The binder covers a patch of beta strands and nearby loops on a WYL domain-containing protein from Bacteroidota, where hydrophobic side chains lie among charged ones. All structures and binding effects here are computational predictions, with no experimental measurements behind them.

Target sequence: MAAVTPNIQFTLLVKIEGRLREFNFRKRSAQLYDVDTADEKGARFQFNWKEVDGAWEITSLANLPDWIRRNTSSLREKFHEHLL

Starting binder, a 93-residue minibinder: NEIREFEREILKGLRKSKKAGLRVFIKYLKKAEKSKRPEREFRGLIRAVLRALGKLKDNEERREYFEKLLVKLVEAPPEERLKHLEEAEKKAN

In silico complex, binder last:
């Protein structure tokens, strides 16, 4: 019994604290994405985006910059728009 | 490398005019579409434009114009991106 997740990948541009930020999503399962983003200096940040109890959340906030940590609601809103 | 050169050229163009910036973007999008990994190169171009827009002081209208353009390109099918840029360049000052 093997489930194959299609290679689904897309980019969202989300305005966060006055800056347009690029988030690249790669689907791992029905409830899980790997996400990659970068800041204006080119530093890269990666996190998991998981659906828990009907809400999409970042699974671990450790080592993420404040502009990501404080703005998960904006990311969630844009993500839901994409799903429609 | 190609992305560093793009970033320098696009910033110079953006400082001149919308049309100059669009011409640079078109030039490099064409190169990206012929590359080994077009989508990876496209994402690199997007990131470079975002960095350049962060350095574009005292022109909020031009920054907003290109931010809206980037959203349009990202949301469009890949095969329509060049058409969108060329239409924009034709209309731009």
């Amino acid at each position: 019994m093997a489930a194959v997740t299609p290679n689904i990948q897309f980019t969202l541009l989300v305005k966060i604290e006055g800056r347009l930020r690029e988030f690249n999503f790669r689907k791992r399962s029905a409830q899980l994405y790997d996400v990659d983003t970068a800041d204006e200096k080119g530093a890269r940040f990666q996190f998991n985006w998981k659906e828990v109890d009907g809400a999409w959340e970042i699974t671990s906030l450790a080592n993420l910059p404040d502009w990501i940590r404080r703005n998960t609601s904006s990311l969630r809103e844009k993500f839901h728009e994409h799903l429609l | 490398n190609e992305i560093r050169e793009f970033e320098r050229e696009i910033l110079k163009g953006l400082r001149k005019s919308k049309k100059a910036g669009l011409r640079v973007f078109i030039k490099y999008l064409k190169k990206a579409e012929k590359s080994k990994r077009p989508e990876r190169e496209f994402r690199g171009l997007i990131r470079a434009v975002l960095r350049a827009l962060g350095k574009l002081k005292d022109n909020e209208e031009r920054r907003e114009y290109f931010e809206k353009l980037l959203v349009k390109l990202v949301e469009a099918p890949p095969e329509e991106r060049l058409k969108h840029l060329e239409e924009a360049e034709k209309k731009a000052n």

At the outset, the binder's third and fourth helices face target Thr11, Leu13, Lys15, Leu20, Glu22 and Arg44. Each variant carries one mutation in the binder and is compared with the parent, the best design up to that point.

Q: Is binding to the target preserved with asparagine in place of Val74?

A: Preserved and improved, the prediction says. Valine, on the fourth helix, packs against target Thr11 and Leu13. Asparagine keeps both contacts and adds a hydrogen bond to the Thr11 backbone, which probably explains the gain. This variant becomes the parent.

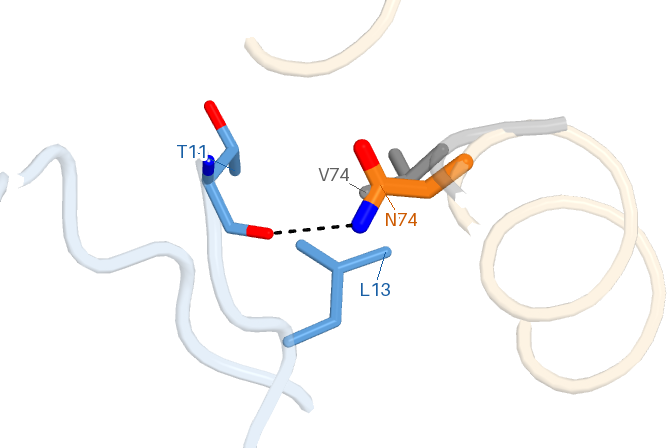
Asparagine (orange) in place of Val74 (gray), with target Thr11 and Leu13 in blue. The close-ups each come from a single predicted structure, whose polar contacts are dashed; the text goes by what most predictions agree on, which may be fewer bonds.

Q: Should aspartate in place of Asn74 be avoided?

A: Yes, predicted binding drops. Aspartate still touches target Leu13 but loses the hydrogen bond and packing with Thr11. Binder Val71 also leaves Leu13, while Glu67 gains contact with target Arg19. Aspartate resembles asparagine in shape, but its charge and lack of a hydrogen-bond donor may suit this spot poorly.

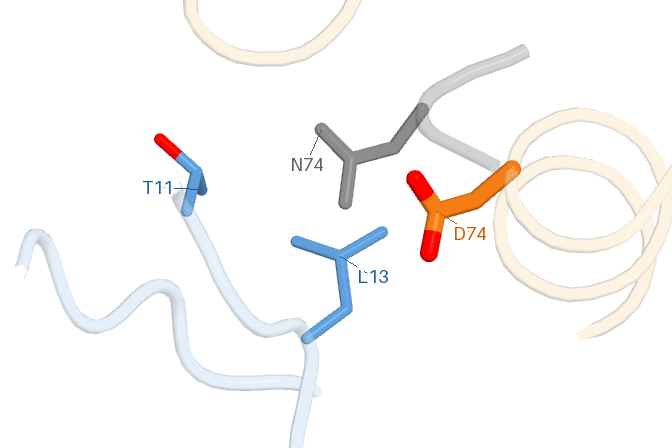
Aspartate in place of Asn74, beside target Thr11 and Leu13.

Q: Does arginine in place of Glu67 undermine what the parent already does well?

A: Yes, severely, in the prediction. Glutamate, on the fourth helix, forms a salt bridge with target Lys15 and packs against Leu20. The variant has no reliable modelled placement, so its contacts are unknown, but a positive charge facing Lys15 would plausibly turn attraction into repulsion.

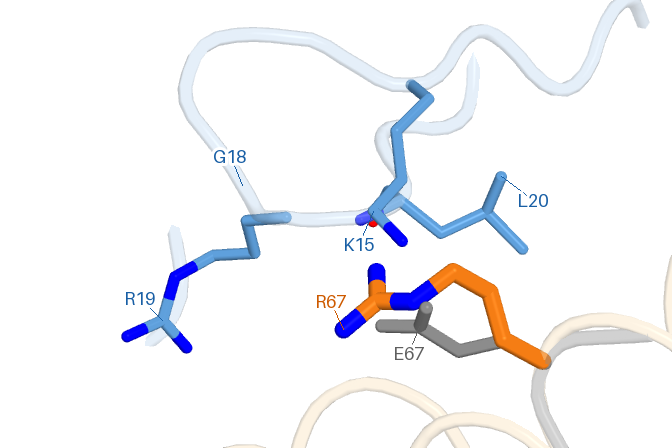
Arginine in place of Glu67, overlaid on the parent's pose near target Lys15, Arg19 and Leu20.

Q: Were the binder to carry leucine in place of Arg51, how would it fare?

A: Likely better than the parent. Arginine, on the third helix, has no lasting contact with the target, whereas leucine rests against Lys41 in a target loop. Lysine's hydrocarbon stem can offer a packing surface, and removing a positive charge nearby may also help. The mutation is carried forward.

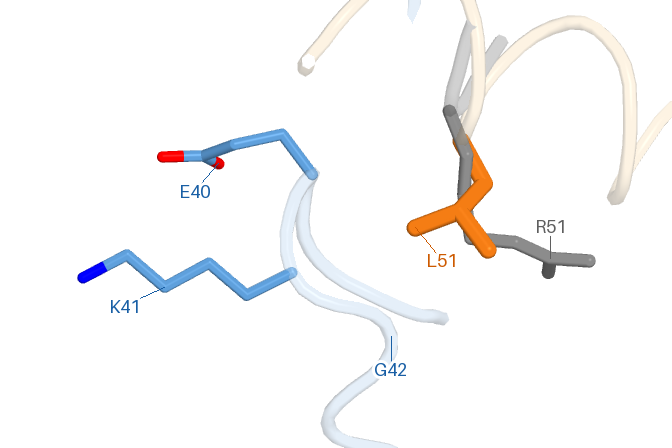
Leucine in place of Arg51, near target Glu40, Lys41 and Gly42.

Q: Would lysine in place of Arg4 change how the binder holds the target?

A: No, predicted binding is essentially the same. This first-helix position keeps its positive charge, and neither residue engages the target. The parent stays.

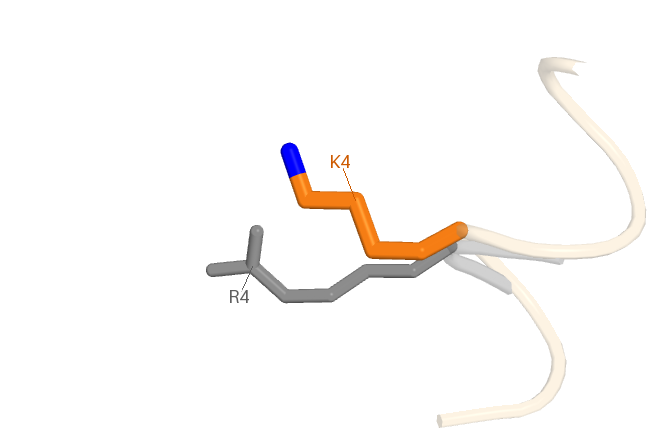
Lysine in place of Arg4, with no target residue close enough to show.

Q: Is binding preserved with threonine in place of Glu67?

A: No, it is predicted to fall sharply. In the current parent, glutamate pairs with target Lys15, packs against Leu20 and hydrogen-bonds to the Leu20 backbone. Short, neutral threonine keeps only the packing. Binder Arg47 also loses a salt bridge to target Asp36, though Ile46 gains contact with target Leu13. Together with the arginine variant, this suggests that position 67 needs glutamate's charge and reach.

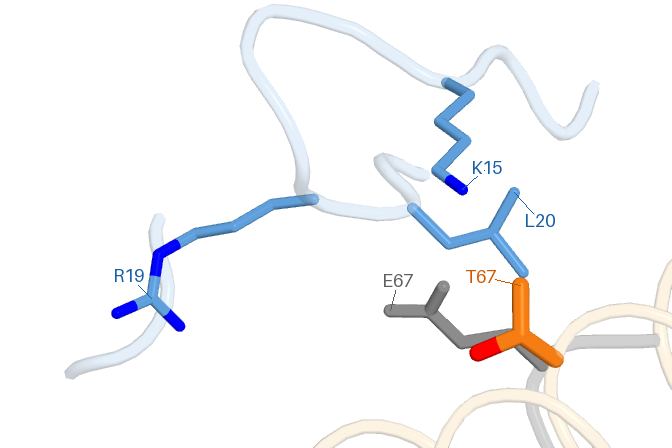
Threonine in place of Glu67, near target Lys15, Arg19 and Leu20.

Q: Should phenylalanine in place of Leu70 be avoided?

A: Yes, modelled binding declines. Leucine, on the fourth helix, lies against target Leu20, while phenylalanine only grazes Leu13. Binder Arg43, Ile46 and Leu51 gain contacts with target Thr11, Leu13 and Glu40, respectively, but Glu67 loses its backbone hydrogen bond and Val71 its contact with Leu13. The bulky ring seems to unsettle the fit.

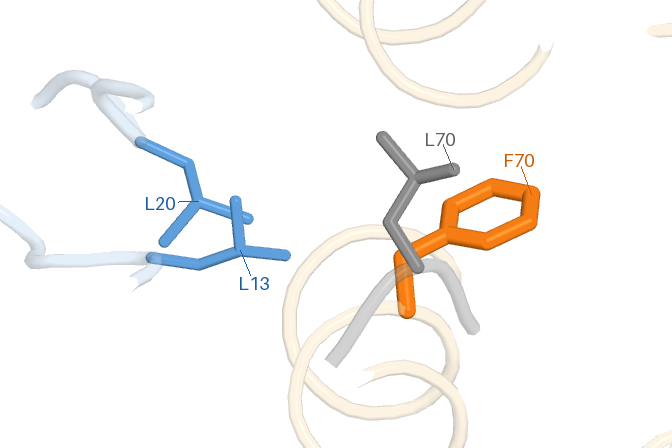
Phenylalanine in place of Leu70, beside target Leu13 and Leu20.

Q: Does alanine in place of Val71 undermine the parent's hold on the target?

A: Yes, and the predicted loss is large. From the fourth helix, valine packs against both target Leu13 and Leu20. Alanine only brushes Leu13, its lone methyl group probably too small to cover this hydrophobic patch.

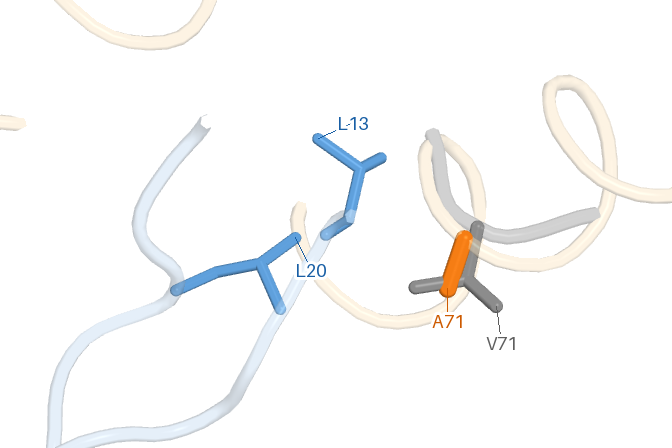
Alanine in place of Val71, facing target Leu13 and Leu20.

Q: Were the binder to carry methionine in place of Asn74, how would it compare?

A: Likely far worse than the parent. Methionine packs against target Thr11 and Leu13 but gives up the backbone hydrogen bond. Two salt bridges also vanish, from binder Arg47 to target Asp36 and from binder Glu75 to target Lys78. Valine, aspartate and methionine all lack asparagine's bond and all trail it, suggesting that the bond matters.

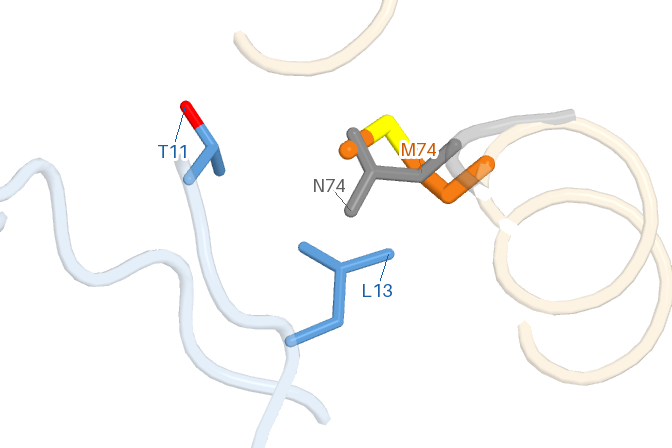
Methionine in place of Asn74, beside target Thr11 and Leu13.

Q: Would glutamate in place of Lys57 leave the binder binding any differently?

A: Essentially no differently, as computed. The charge reverses, but in a binder loop where neither residue keeps contact with the target. The parent is retained.

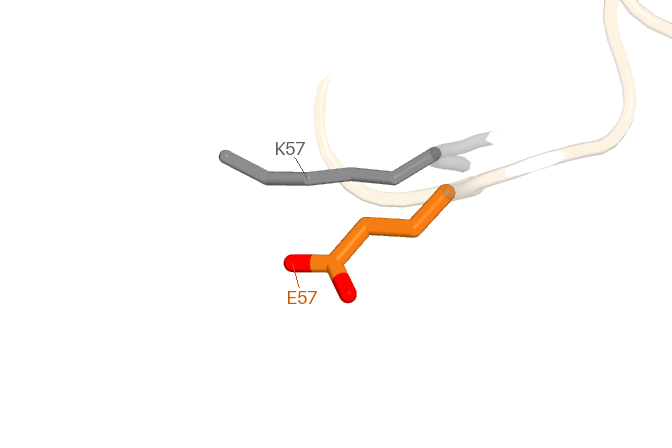
Glutamate in place of Lys57, with no target residue in range.

Q: Is binding preserved with glutamine in place of Leu70?

A: No, predicted binding is greatly reduced. Leucine contacts target Leu20, but the glutamine variant cannot be placed on the target with confidence. A polar amide may be a poor partner for that leucine. Since hydrophobic phenylalanine also falls short, shape probably counts too.

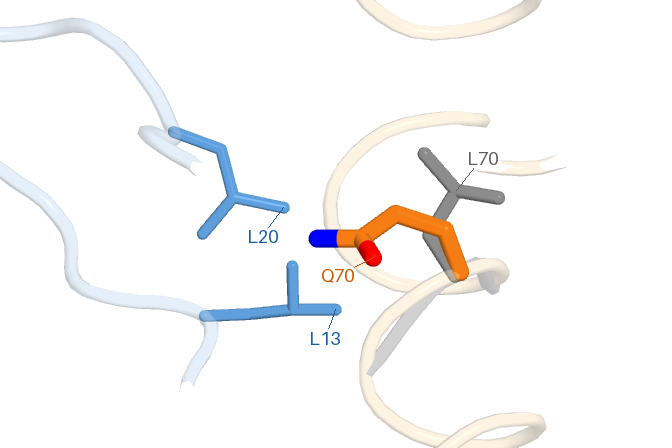
Glutamine in place of Leu70, overlaid on the parent's pose near target Leu13 and Leu20.

Q: Should serine in place of Arg47 be avoided?

A: No, it boosts predicted binding. Arginine, on the third helix, packs against target Glu22 and forms salt bridges with Glu22 and Asp36, but sits near the positive Arg44. Serine simply hydrogen-bonds to Glu22. Relief from repulsion may outweigh the lost salt bridges. This variant becomes the parent.

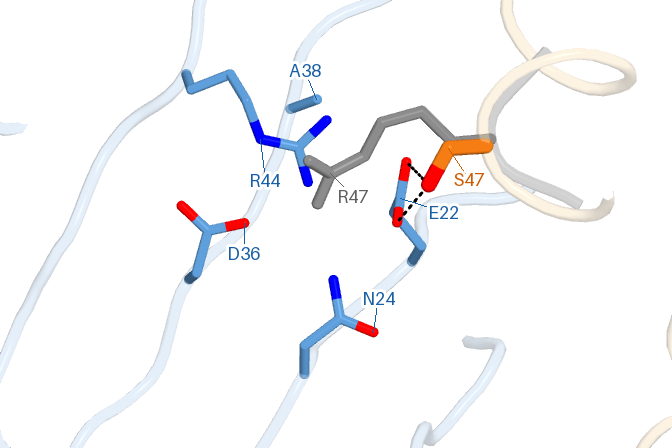
Serine in place of Arg47, near target Glu22, Asn24, Asp36 and Arg44.

Q: Does proline in place of Glu60 undermine what the parent does well?

A: No, it is predicted to keep pace. Neither residue holds a contact with the target. Proline often disrupts helices, but this position lies near the start of the fourth, where it may be easier to accommodate. The mutation is not kept.

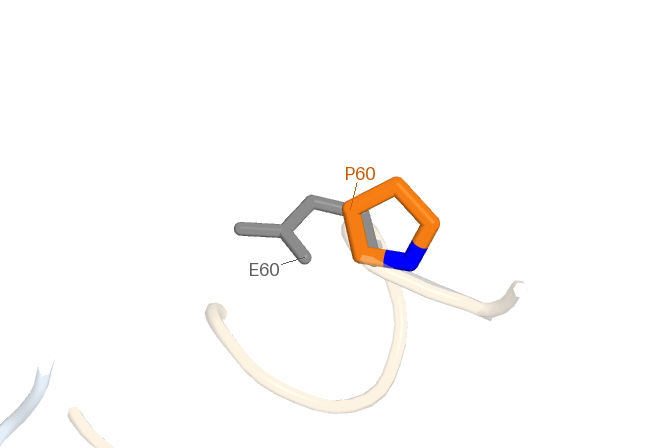
Proline in place of Glu60, with no target residue near enough to draw.

Q: Were the binder to carry lysine in place of Arg63, how would it fare?

A: Likely worse than the parent. Arginine, on the fourth helix, lies near the like-charged target Arg19, while lysine makes no lasting target contact. Those contacts alone do not explain the drop. Binder Glu67 does lose its hydrogen bond to the target's Leu20 backbone, so arginine may help position it.

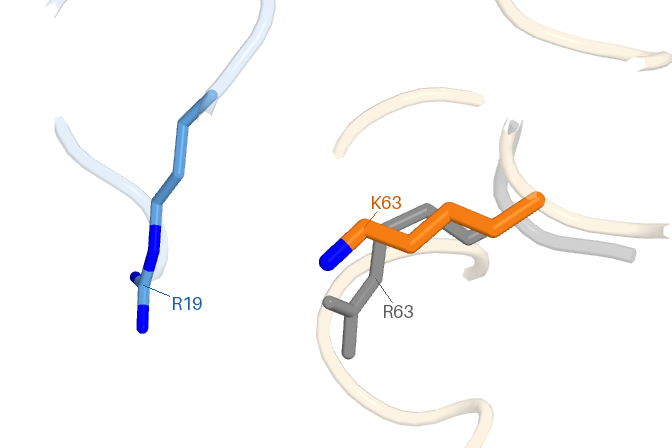
Lysine in place of Arg63, near target Arg19.

Q: Would serine in place of Asn1 make any difference to binding?

A: Essentially none is predicted. Both are small polar residues at the binder's amino terminus, and neither settles against the target. The parent stands.

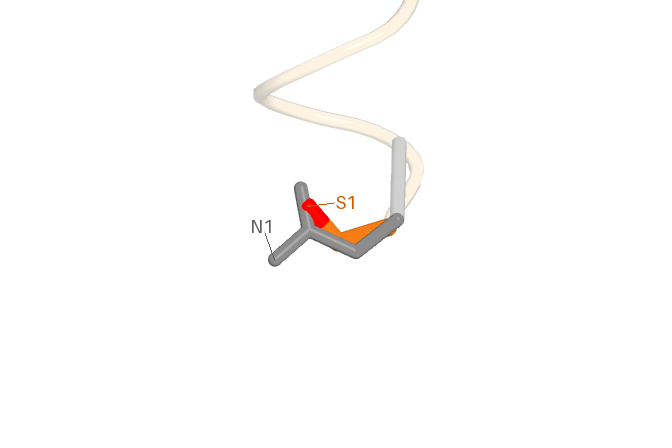
Serine in place of Asn1, with no target residue close enough to show.

Q: Is binding preserved with phenylalanine in place of Glu41?

A: Yes, essentially preserved in the model. Although this position is on the third helix, neither side chain engages the target, so the ring adds no packing there. The mutation is not carried forward.

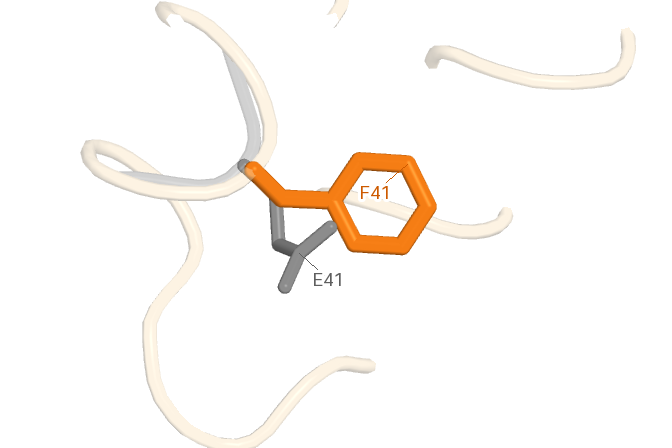
Phenylalanine in place of Glu41, with no target residue in range.

The best design overall combines Ser47, Leu51 and Asn74. It is predicted to bind far better than the starting binder, with a confidently modelled interface.

Final sequence: NEIREFEREILKGLRKSKKAGLRVFIKYLKKAEKSKRPEREFRGLISAVLLALGKLKDNEERREYFEKLLVKLNEAPPEERLKHLEEAEKKAN

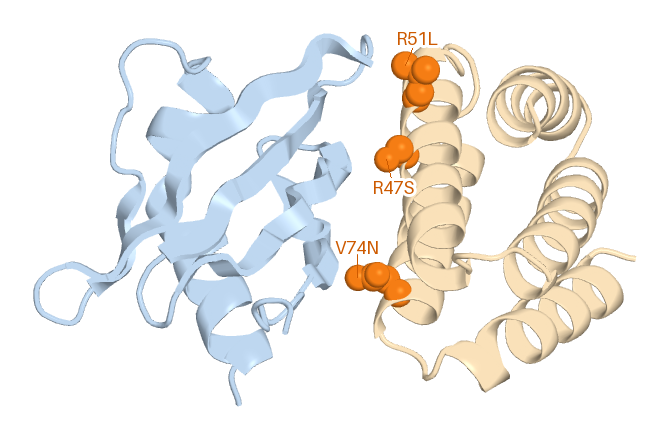
The final complex, with the target pale blue, the binder pale orange and the mutated side chains as orange spheres.

On the fourth helix, the predictions favor valine at 71 to cover target Leu13 and Leu20, glutamate at 67 to reach Lys15 and the Leu20 backbone, and asparagine at 74 to bond with the Thr11 backbone. They also favor keeping binder Leu70 and Arg63, although neither makes a clearly attractive target contact in the final model.

On the third helix, they favor a small polar serine at 47, facing target Glu22, and a hydrophobic leucine at 51, against target Lys41. Binder Arg43, Leu50 and Glu75 complete the interface, meeting target Gln9, the Leu20 and Glu22 pair, and Lys78, respectively, but are untested by mutation.

The predictions argue against removing or reversing the charge at 67, shrinking 71, putting an aromatic or polar side chain at 70, and giving up the backbone hydrogen bond at 74. The mutations at 1, 4, 41, 57 and 60, none of which contacts the target, make little predicted difference.